Target, Coat F domain-containing protein: MQITLSQKERLLLEDLKSHEEICILKYSNYANQAQDTQLKQLCKNNEQIERTHLDTINQLLNGTVPQMNQQQNQNSTQTPEVAKQTPSNISDKDICSDLLMAEKYVSGTYDTAIFEFKDTEVRDVLNHIQKEEQKHGESIFKYMESKGMYNVQ

Starting binder: DALKEIFRRLLDVIRGGGDEDALRAIREELRGFDTDDVRRAFLRTFATNMFNEDQLRAAFEFHREVFLDQ

The predicted pose of the binder on its target:
Amino acid sequence: MQITLSQKERLLLEDLKSHEEICILKYSNYANQAQDTQLKQLCKNNEQIERTHLDTINQLLNGTVPQMNQQQNQNSTQTPEVAKQTPSNISDKDICSDLLMAEKYVSGTYDTAIFEFKDTEVRDVLNHIQKEEQKHGESIFKYMESKGMYNVQ
Amino acid sequence: DALKEIFRRLLDVIRGGGDEDALRAIREELRGFDTDDVRRAFLRTFATNMFNEDQLRAAFEFHREVFLDQ
């Protein structure tokens, strides 16, 4: 499906693109830094899904609305590795807390942006991505629950 | 290199409360660099550091000012 984006819609997609790029890099870096193998795998799985989100946003920026009931297997363009992987004594709990904050922030950004788009099909795509961000948060929450990592906050 | 030092100062400003004059000065310094290099430095800096909600907002507002308002 082809669409024409307003300048406002384009700027919002560019902003969402930067959020997705940050999430990809965070999951990639934390997959390397995490101590627990289960957390490493969780980060790798979520990273892969975030790459499909980036590809979807790039398709929207190019005026194409992808089908949401198909698996996206397009490769994201680049994943810059962290310049160094020197641990800064970051615990697995710190990793989970940071990822939950990032997912919460990204979900809120999608929620705000969706109201500014004209095309229902575009809104549906952004809602789908937002739902997947919330599932990432749920996976992290359930992992933390299984490890007794909860803190008051 | 010079970009790493500029972004280290950006981190300090954001973590210190996001002083608007300091952010403006850093934005001005960045205009002298290649846009792709600045974007890469931004992504590396904010993907490898932990932030609270206010700091995340400041970081993405800065990104919009540097890359989307140009």
């Amino acid at each position: 499906m082809q669409i024409t984006l307003s300048q406002k819609e384009r700027l919002l997609l560019e902003d969402l693109k930067s959020h997705e790029e940050i999430c990809i890099l965070k999951y990639s870096n934390y997959a390397n830094q995490a101590q627990d193998t289960q957390l490493k795998q969780l980060c790798k799985n979520n990273e892969q899904i975030e790459r499909t989100h980036l590809d979807t946003i790039n398709q929207l920026l190019n005026g194409t609305v992808p089908q949401m009931n198909q698996q996206q297997n397009q490769n994201s363009t680049q994943t810059p590795e962290v310049a160094k992987q020197t641990p800064s004594n970051i615990s697995d709990k710190d990793i989970c807390s940071d990822l939950l904050m990032a997912e919460k922030y990204v979900s809120g950004t999608y929620d705000t942006a969706i109201f500014e788009f004209k095309d229902t099909e575009v809104r549906d795509v952004l809602n789908h991505i937002q739902k997947e961000e919330q599932k990432h948060g749920e996976s992290i929450f359930k992992y933390m629950e299984s490890k007794g990592m909860y803190n008051v906050q | 290199d010079a970009l790493k030092e500029i972004f280290r100062r950006l981190l300090d400003v954001i973590r210190g409360g996001g002083d608007e004059d300091a952010l403006r000065a850093i934005r001005e310094e960045l205009r002298g660099f290649d846009t792709d290099d600045v974007r890469r430095a931004f992504l590396r800096t904010f993907a490898t550091n932990m932030f609270n909600e206010d700091q995340l907002r400041a970081a993405f507002e800065f990104h919009r000012e540097v890359f989307l308002d140009q």

All structures and effects below were predicted by a model, and real binding may differ.

## Mutant 1: Arg44Gln + Phe67Val

In the starting binder, Arg44 on helix 3 only grazed target Ala83, and Phe67 on helix 4 had no consistent contact with the target. The double mutant ranked higher and became the baseline. Gln44 rested against Ala83, Val67 stayed off the target, and binder Phe42 gained contact with target Ile22. The shorter, neutral glutamine may have fitted better beside alanine, but neither mutation was tested alone.

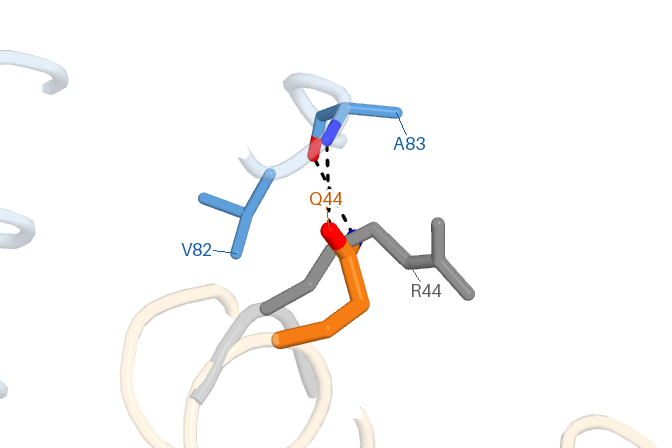
Arg44Gln beside target Val82 and Ala83, with the old side chain in gray, the new one in orange and target residues in blue. Here and below, any dashes link polar atoms that lie close in one sampled model; only those that persist from model to model count as bonds in the text.

## Mutant 2: Asn49Gln + Met50His

Both mutations fell in the binder loop between helices 3 and 4. Asn49 made a backbone hydrogen bond to target Lys26, and Met50 lay among target Tyr30, Ile90, Asp94 and Asp98. The pair was predicted to impair binding severely. The model could not place the binder reliably, so no new contacts could be read and disruption of the loop remained a conjecture.

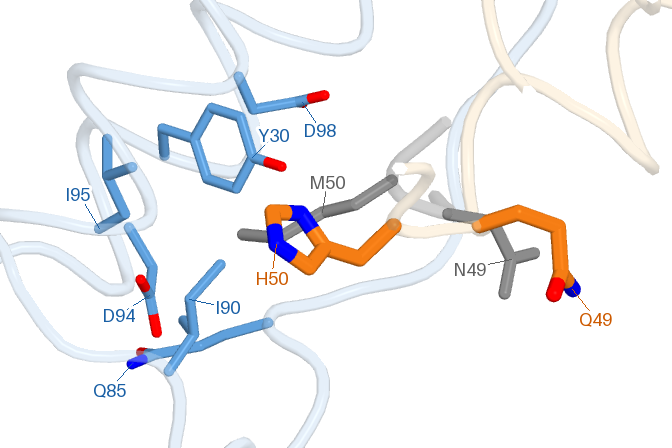
Met50His and Asn49Gln with target Tyr30, Ile90, Asp94 and Asp98.

## Mutant 3: Ala47Glu + Thr48His + His63Leu

Binder Ala47 sat against target Leu25. Its neighbour Thr48 brushed target Asn29, Ala83 and Gln85, while binder His63 lightly touched target Ser18. This mutant ranked far below the baseline and gave no dependable binding geometry. A charged glutamate facing leucine was one plausible cause, though the three effects could not be separated.

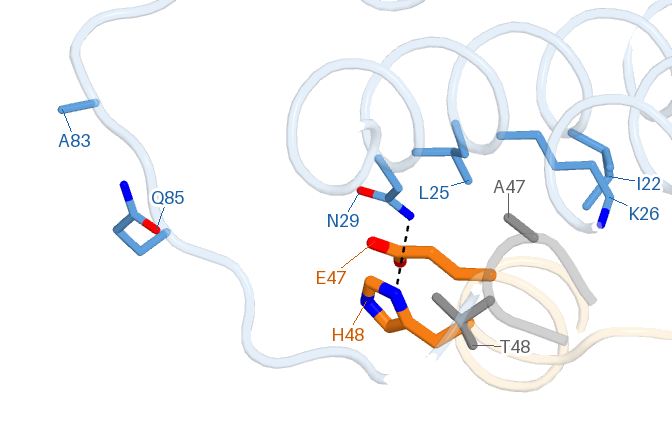
Ala47Glu and Thr48His near target Leu25, Lys26 and Asn29.

## Mutant 4: Leu43Arg + Asn49Asp

Leu43, on binder helix 3, contacted target Glu21, Ile22 and Pro80, and binder Asn49 held the backbone bond to target Lys26. Replacing both was expected to hurt considerably. Arg43 formed a salt bridge with Glu21 and Asp49 kept the backbone bond, but binder Gln44, Phe60 and Leu68 lost contacts. The new charge pair apparently did not offset the poorer packing or the change in the loop.

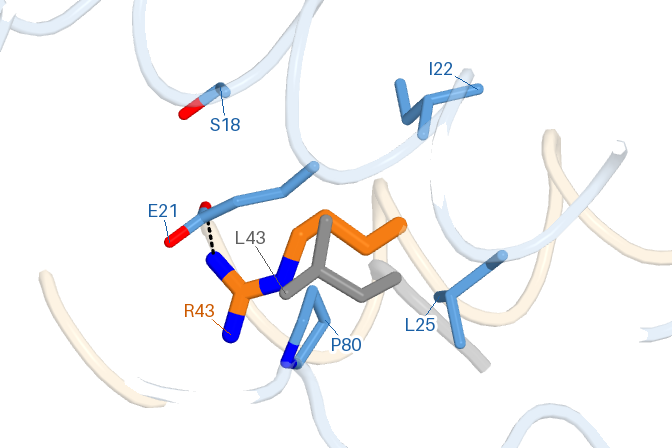
Leu43Arg among target Glu21, Ile22 and Pro80.

## Mutant 5: Phe46Leu + Phe60Tyr + Leu68Pro

Binder Phe46 skimmed target Ile22 and Lys26. On helix 4, Phe60 nestled among target Ser18, His19, Ile22 and Tyr105, and binder Leu68 met target Glu14 and Asp15. The mutant was predicted to bind more weakly. Leu46 gained contact with Ile22 and a backbone bond to Lys26, and Tyr60 hydrogen-bonded to His19, but Pro68 left the target. Proline may have distorted the end of the helix.

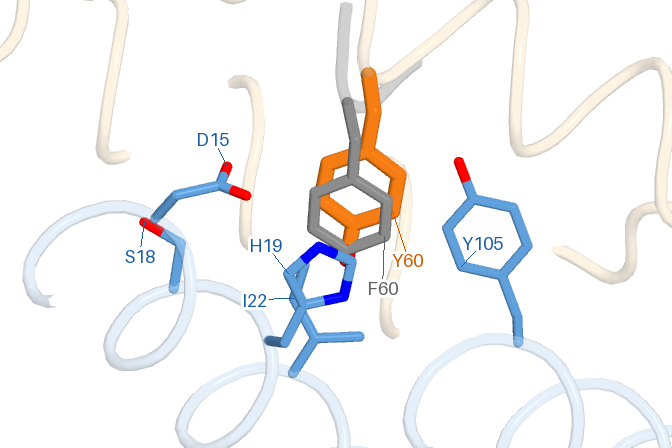
Phe60Tyr with target His19, Ile22 and Tyr105.

## Mutant 6: Phe42Tyr + Asn49Ser

In the baseline, binder Phe42 leaned on target Ile22, and binder Asn49 bonded through its backbone to target Lys26. The two mutations together ranked lower. Tyr42 and Ser49 preserved both interactions, while helix 4 lost some contacts and gained others. The contacts offered no clear explanation.

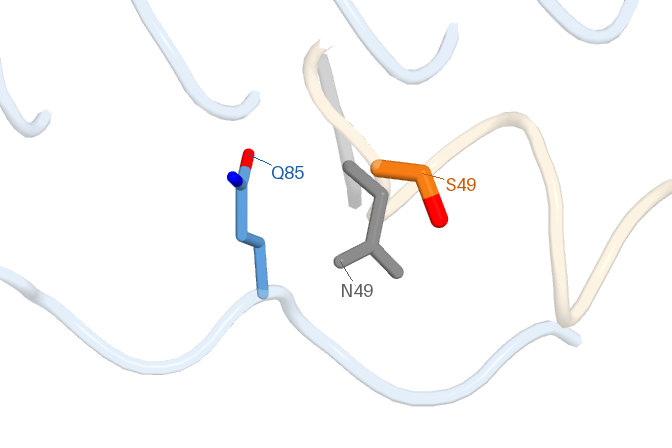
Asn49Ser near target Gln85.

## Mutant 7: Asn49Leu

This mutation changed only binder Asn49, the loop residue bonded to target Lys26. It was predicted to be very harmful. The backbone bond survived, although binder Phe42 slipped off target Ile22. Since every mutant lacking Asn49 had ranked lower, the asparagine side chain probably mattered in itself, perhaps by supporting the turn between the helices.

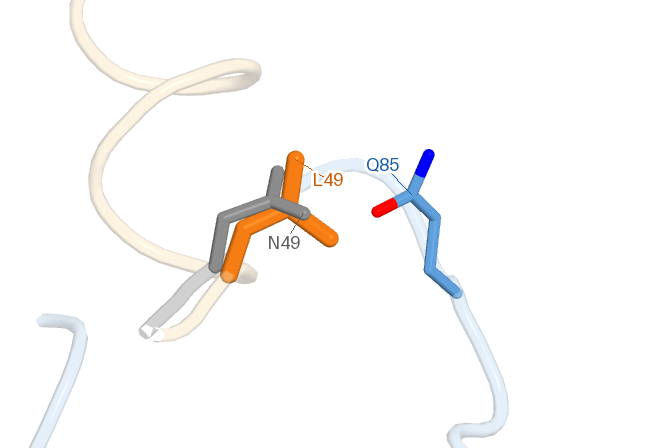
Asn49Leu near target Gln85.

## Mutant 8: Phe42Leu

The ring of binder Phe42 lay against target Ile22. With leucine in its place, the mutant ranked far lower. Leu42 made no lasting contact with the target, and contacts shifted along both interface helices. The ring may have helped to hold the binder's helices in position, so its direct contact with Ile22 need not have been the cause.

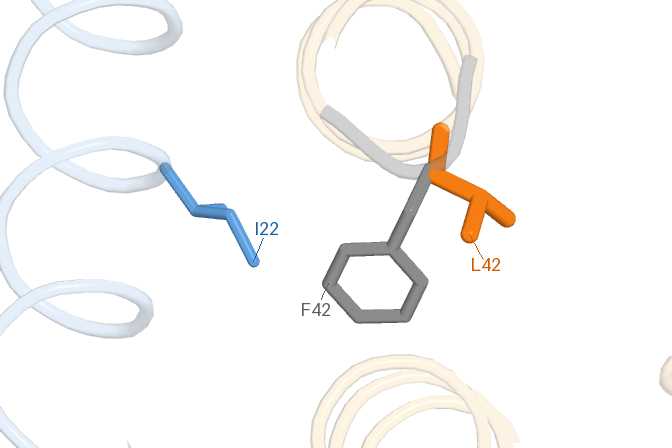
Phe42Leu beside target Ile22.

## Mutant 9: Phe42Trp + Leu43Arg + Ala47Tyr

These three residues of binder helix 3 together covered target Glu21, Ile22, Leu25 and Pro80. Enlarging all of them was expected to hurt badly, and the model found no trustworthy placement for the binder. The added bulk probably exceeded the room available on this closely fitted face.

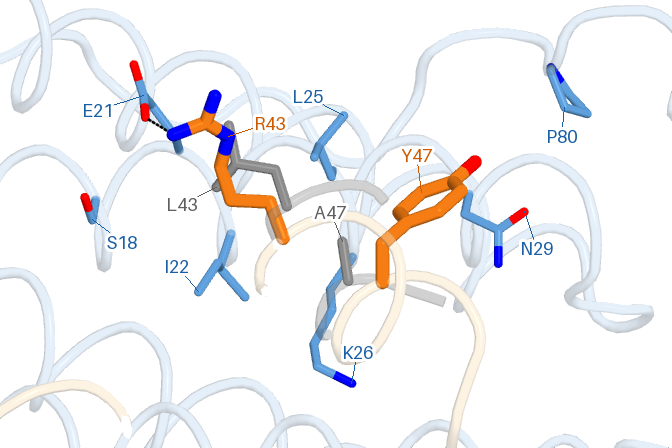
Ala47Tyr and Leu43Arg with target Glu21, Ile22 and Leu25.

## Mutant 10: Phe51Lys

Phe51, in the binder loop, made only glancing contact with target Asp98 and Met101. Lysine here was predicted to impair binding greatly. Lys51 also touched the target only lightly, but binder Asn49 lost its bond to target Lys26, and binder Met50 parted from target Ile90. A hydrophobic residue at position 51 therefore seemed to keep the loop in shape.

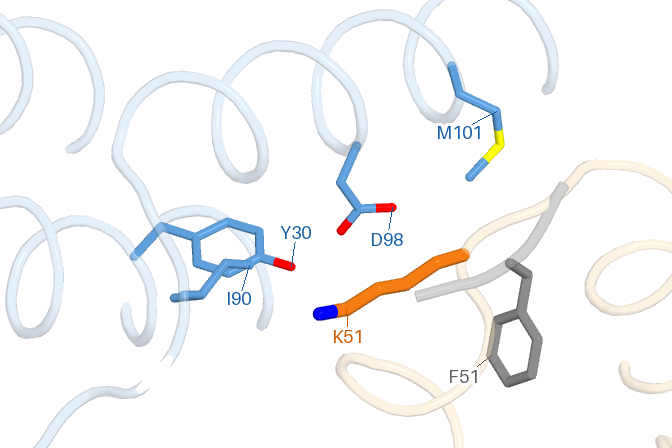
Phe51Lys near target Tyr30, Ile90, Asp98 and Met101.

## Mutant 11: Phe46Leu + Leu56Trp + Arg64His

Binder Phe46 grazed target Ile22 and Lys26. On helix 4, Leu56 contacted target Tyr105, and Arg64 formed a salt bridge with target Asp15. The combination ranked below the baseline. Leu46 engaged Ile22 and Lys26, and Trp56 spread across target Lys26, Met101, Ala102 and Tyr105 with a hydrogen bond to Asp98. His64, however, scarcely reached Asp15, and the lost salt bridge may have outweighed these gains.

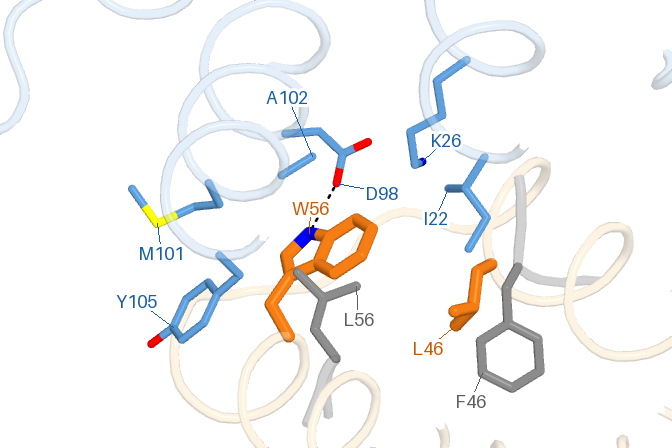
Leu56Trp and Phe46Leu with target Ile22, Lys26, Asp98 and Tyr105.

## Mutant 12: Arg57Val

Arg57, on binder helix 4, lay along target Tyr105. The valine mutant was predicted to bind more weakly. Val57 hardly reached the tyrosine, and no other contact changed. Arginine's long side chain probably supplied packing against the ring that a short, branched residue could not.

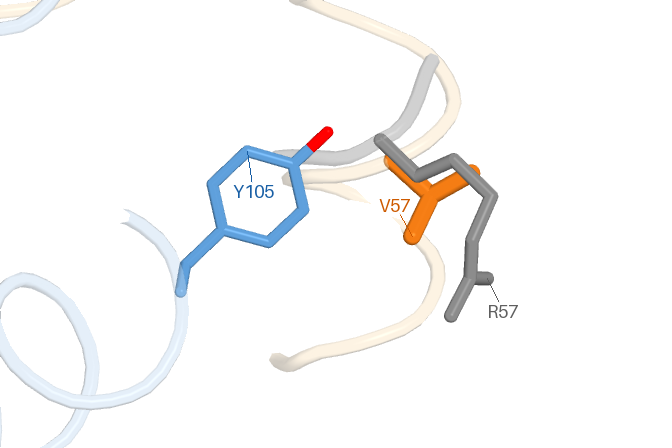
Arg57Val beside target Tyr105.

## Mutant 13: Arg39Ile + Arg40Leu + Glu53Met

Binder Arg39 formed a salt bridge with target Glu21, Arg40 brushed target Pro80, and Glu53 rested on target Met101. Making all three hydrophobic was predicted to be highly harmful. Met53 reached target Met101, Lys104 and Tyr105, but binder Arg57 lost that tyrosine, and neither Ile39 nor Leu40 held the target. Removal of the salt bridge likely contributed.

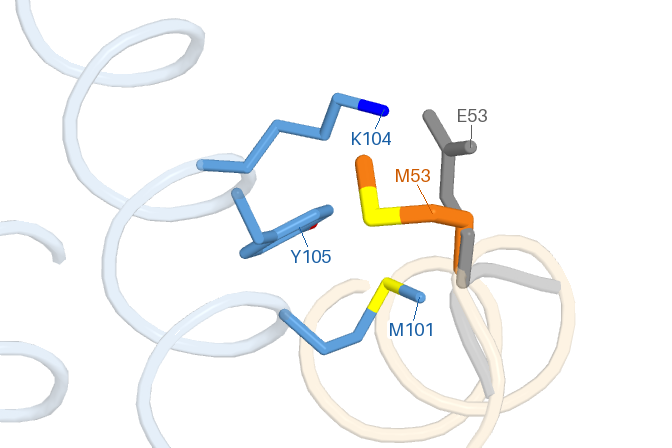
Glu53Met with target Met101, Lys104 and Tyr105.

## Mutant 14: Gln44Tyr + Ala47Tyr

On binder helix 3, Gln44 touched target Ala83 and Ala47 touched target Leu25. The double tyrosine mutant ranked much lower. Tyr44 hydrogen-bonded to target Gln85 and Tyr47 met target Ile22 and Lys26, but the binder shifted and its Arg39 lost the salt bridge to target Glu21. As in mutants 3 and 9, a large residue at position 47 may have prevented close approach.

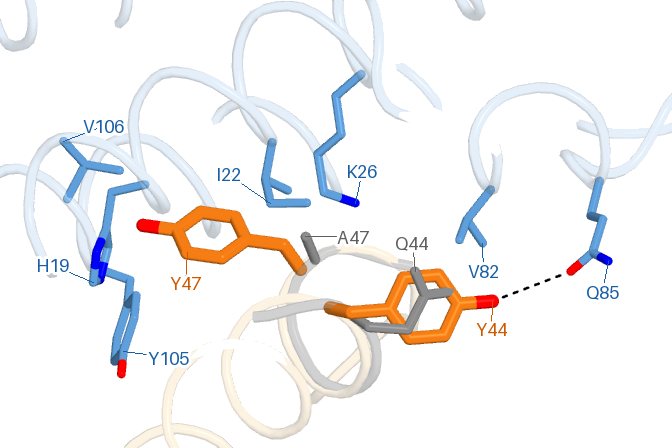
Ala47Tyr and Gln44Tyr near target Ile22, Lys26 and Gln85, with the old binder overlaid on the new pose.

## Mutant 15: Leu43Asn + Met50Val

Binder Leu43 contacted target Glu21, Ile22 and Pro80, while binder Met50 reached target Tyr30, Ile90, Asp94 and Asp98. These mutations were expected to hurt substantially. Asn43 stayed on Ile22 and hydrogen-bonded to target Ser18 and Glu21, but Val50 retained only Asp98. Valine was probably too short for its site, and exposed hydrogen bonds, which compete with water, may have offered little compensation.

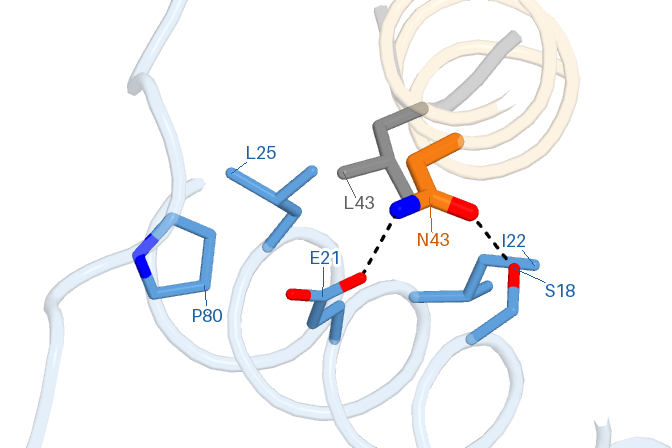
Leu43Asn among target Ser18, Glu21 and Ile22.

## Mutant 16: Leu43Ile

Binder Leu43, which lay against target Glu21, Ile22 and Pro80, was exchanged for its isomer. The mutation was predicted to improve binding and joined the baseline. Ile43 contacted target Ser18, Glu21 and Ile22, and binder Arg39 gained a hydrogen bond to Ser18. Binder Phe46 closed onto Ile22 as Phe42 and Phe60 left it. Isoleucine's different branching seemed to reseat helix 3 while keeping the contact hydrophobic.

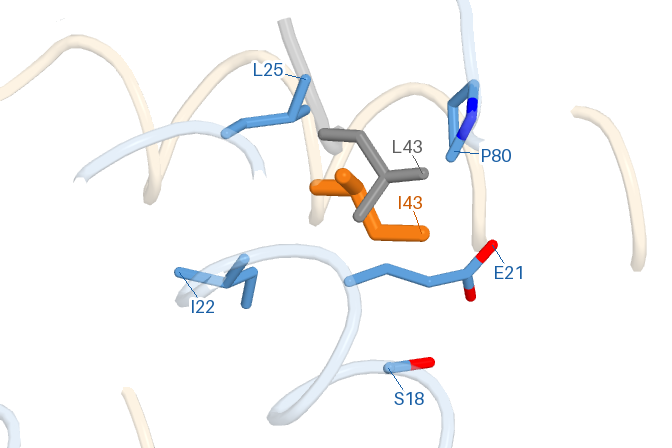
Leu43Ile among target Ser18, Glu21 and Ile22.

## Mutant 17: Phe46Met + Met50Arg + Phe51Leu

Binder Phe46 now contacted target Ile22 and made a backbone bond to Lys26. In the loop, Met50 lay among target Tyr30, Ile90, Asp94 and Asp98, the last of which binder Phe51 grazed. The triple mutant ranked higher and became the baseline. Arg50 kept Ile90 and Asp98 and formed a salt bridge with Asp94. Met46 stayed on Ile22, binder Phe60 returned to it, and Leu51 remained peripheral. A long, positive side chain plausibly suited the acidic patch, although its effect was not isolated.

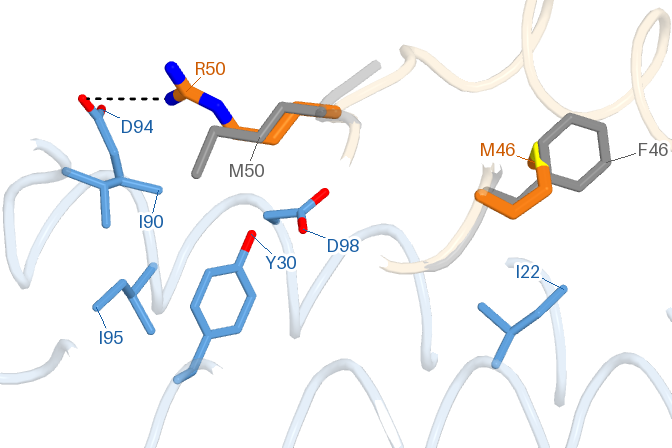
Met50Arg and Phe46Met with target Ile22, Ile90, Asp94 and Asp98.

## Mutant 18: Arg39Tyr + Leu56Trp + His63Ser

Binder Arg39 bonded to target Ser18 and Glu21, close to the like charge of Lys17. Binder Leu56 covered target Met101 and Tyr105, and binder His63 skimmed target Asp15 and Ser18. The mutant was predicted to bind far more weakly. The binder moved, putting Tyr39 on target Leu25 and Ser63 near target Ile22. Trp56 hydrogen-bonded to target Asp98, but helix 4 lost packing against Asp15. As in mutant 13, removing Arg39 may have released an anchor.

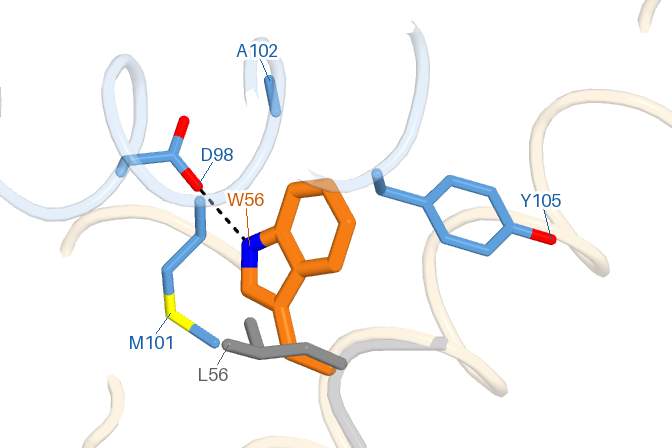
Leu56Trp near target Asp98, Met101 and Tyr105, with the old binder overlaid on the new pose.

## Mutant 19: Leu56Gly + Arg57Glu + Leu68Ala

Binder Leu56 and Arg57 both contacted target Tyr105, with Leu56 also on target Met101, and binder Leu68 met target Glu14 and Asp15. The set was predicted to be harmful and was not kept. Glu57 still lay against Tyr105, but Gly56 hardly reached it and Ala68 lost the target. Reduced packing, along with glycine's tendency to loosen helices, was the likely cause.

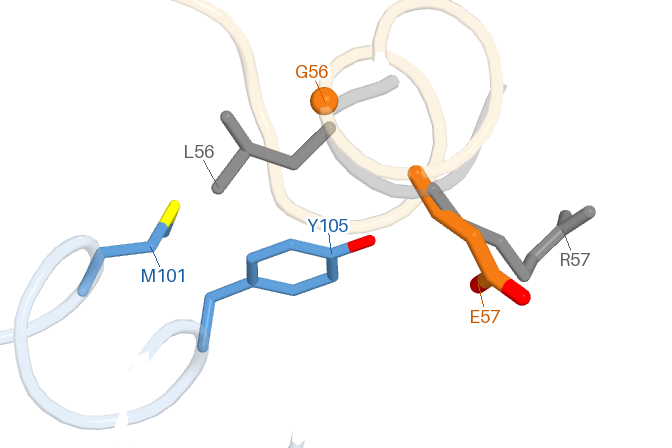
Leu56Gly and Arg57Glu beside target Met101 and Tyr105.

## Final design

Mutant 17 was the best design and ranked far higher than the start. It carried Leu43Ile + Arg44Gln + Phe46Met + Met50Arg + Phe51Leu + Phe67Val, and its interface was predicted with confidence.

Final binder: DALKEIFRRLLDVIRGGGDEDALRAIREELRGFDTDDVRRAFIQTMATNRLNEDQLRAAFEFHREVVLDQ

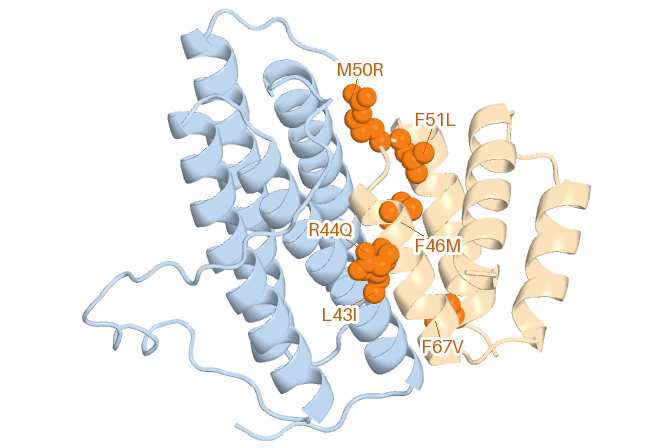
The final complex, with the target in pale blue, the binder in pale orange and side chains that differ from the start as orange spheres.

## What the predictions favoured

The predictions favoured a binder that laid two helices over target Ile22, Leu25, Met101 and Tyr105, with salt bridges around this hydrophobic centre. On binder helix 3, that meant isoleucine at 43 and a hydrophobic residue such as methionine at 46 against Ile22, and a small alanine at 47 against Leu25. On helix 4, Phe60 spanned target His19, Ile22 and Tyr105, while binder Leu56 and the long Arg57 flanked Tyr105. Binder Leu68 extended the interface to target Glu14 and Asp15.

At the edges, the preferred design paired binder Arg39, Arg50 and Arg64 with target Glu21, Asp94 and Asp15, respectively, and binder Glu53 with target Lys104. The binder loop fared best with asparagine at 49, a long side chain at 50 and a hydrophobic one at 51. Binder Phe42 was also worth keeping, even without a close target contact in the final model.

Single mutations argued directly against leucine at binder positions 42 and 49, lysine at 51 and valine at 57. Combined mutations suggested, less firmly, avoiding bulk at 47, polar or charged residues at 43, loss of Arg39 or Arg64, and shorter side chains at 50, 56 or 68. Extra hydrogen bonds or broader contacts were not favoured when they came at the expense of existing salt bridges or the binder's position on the target.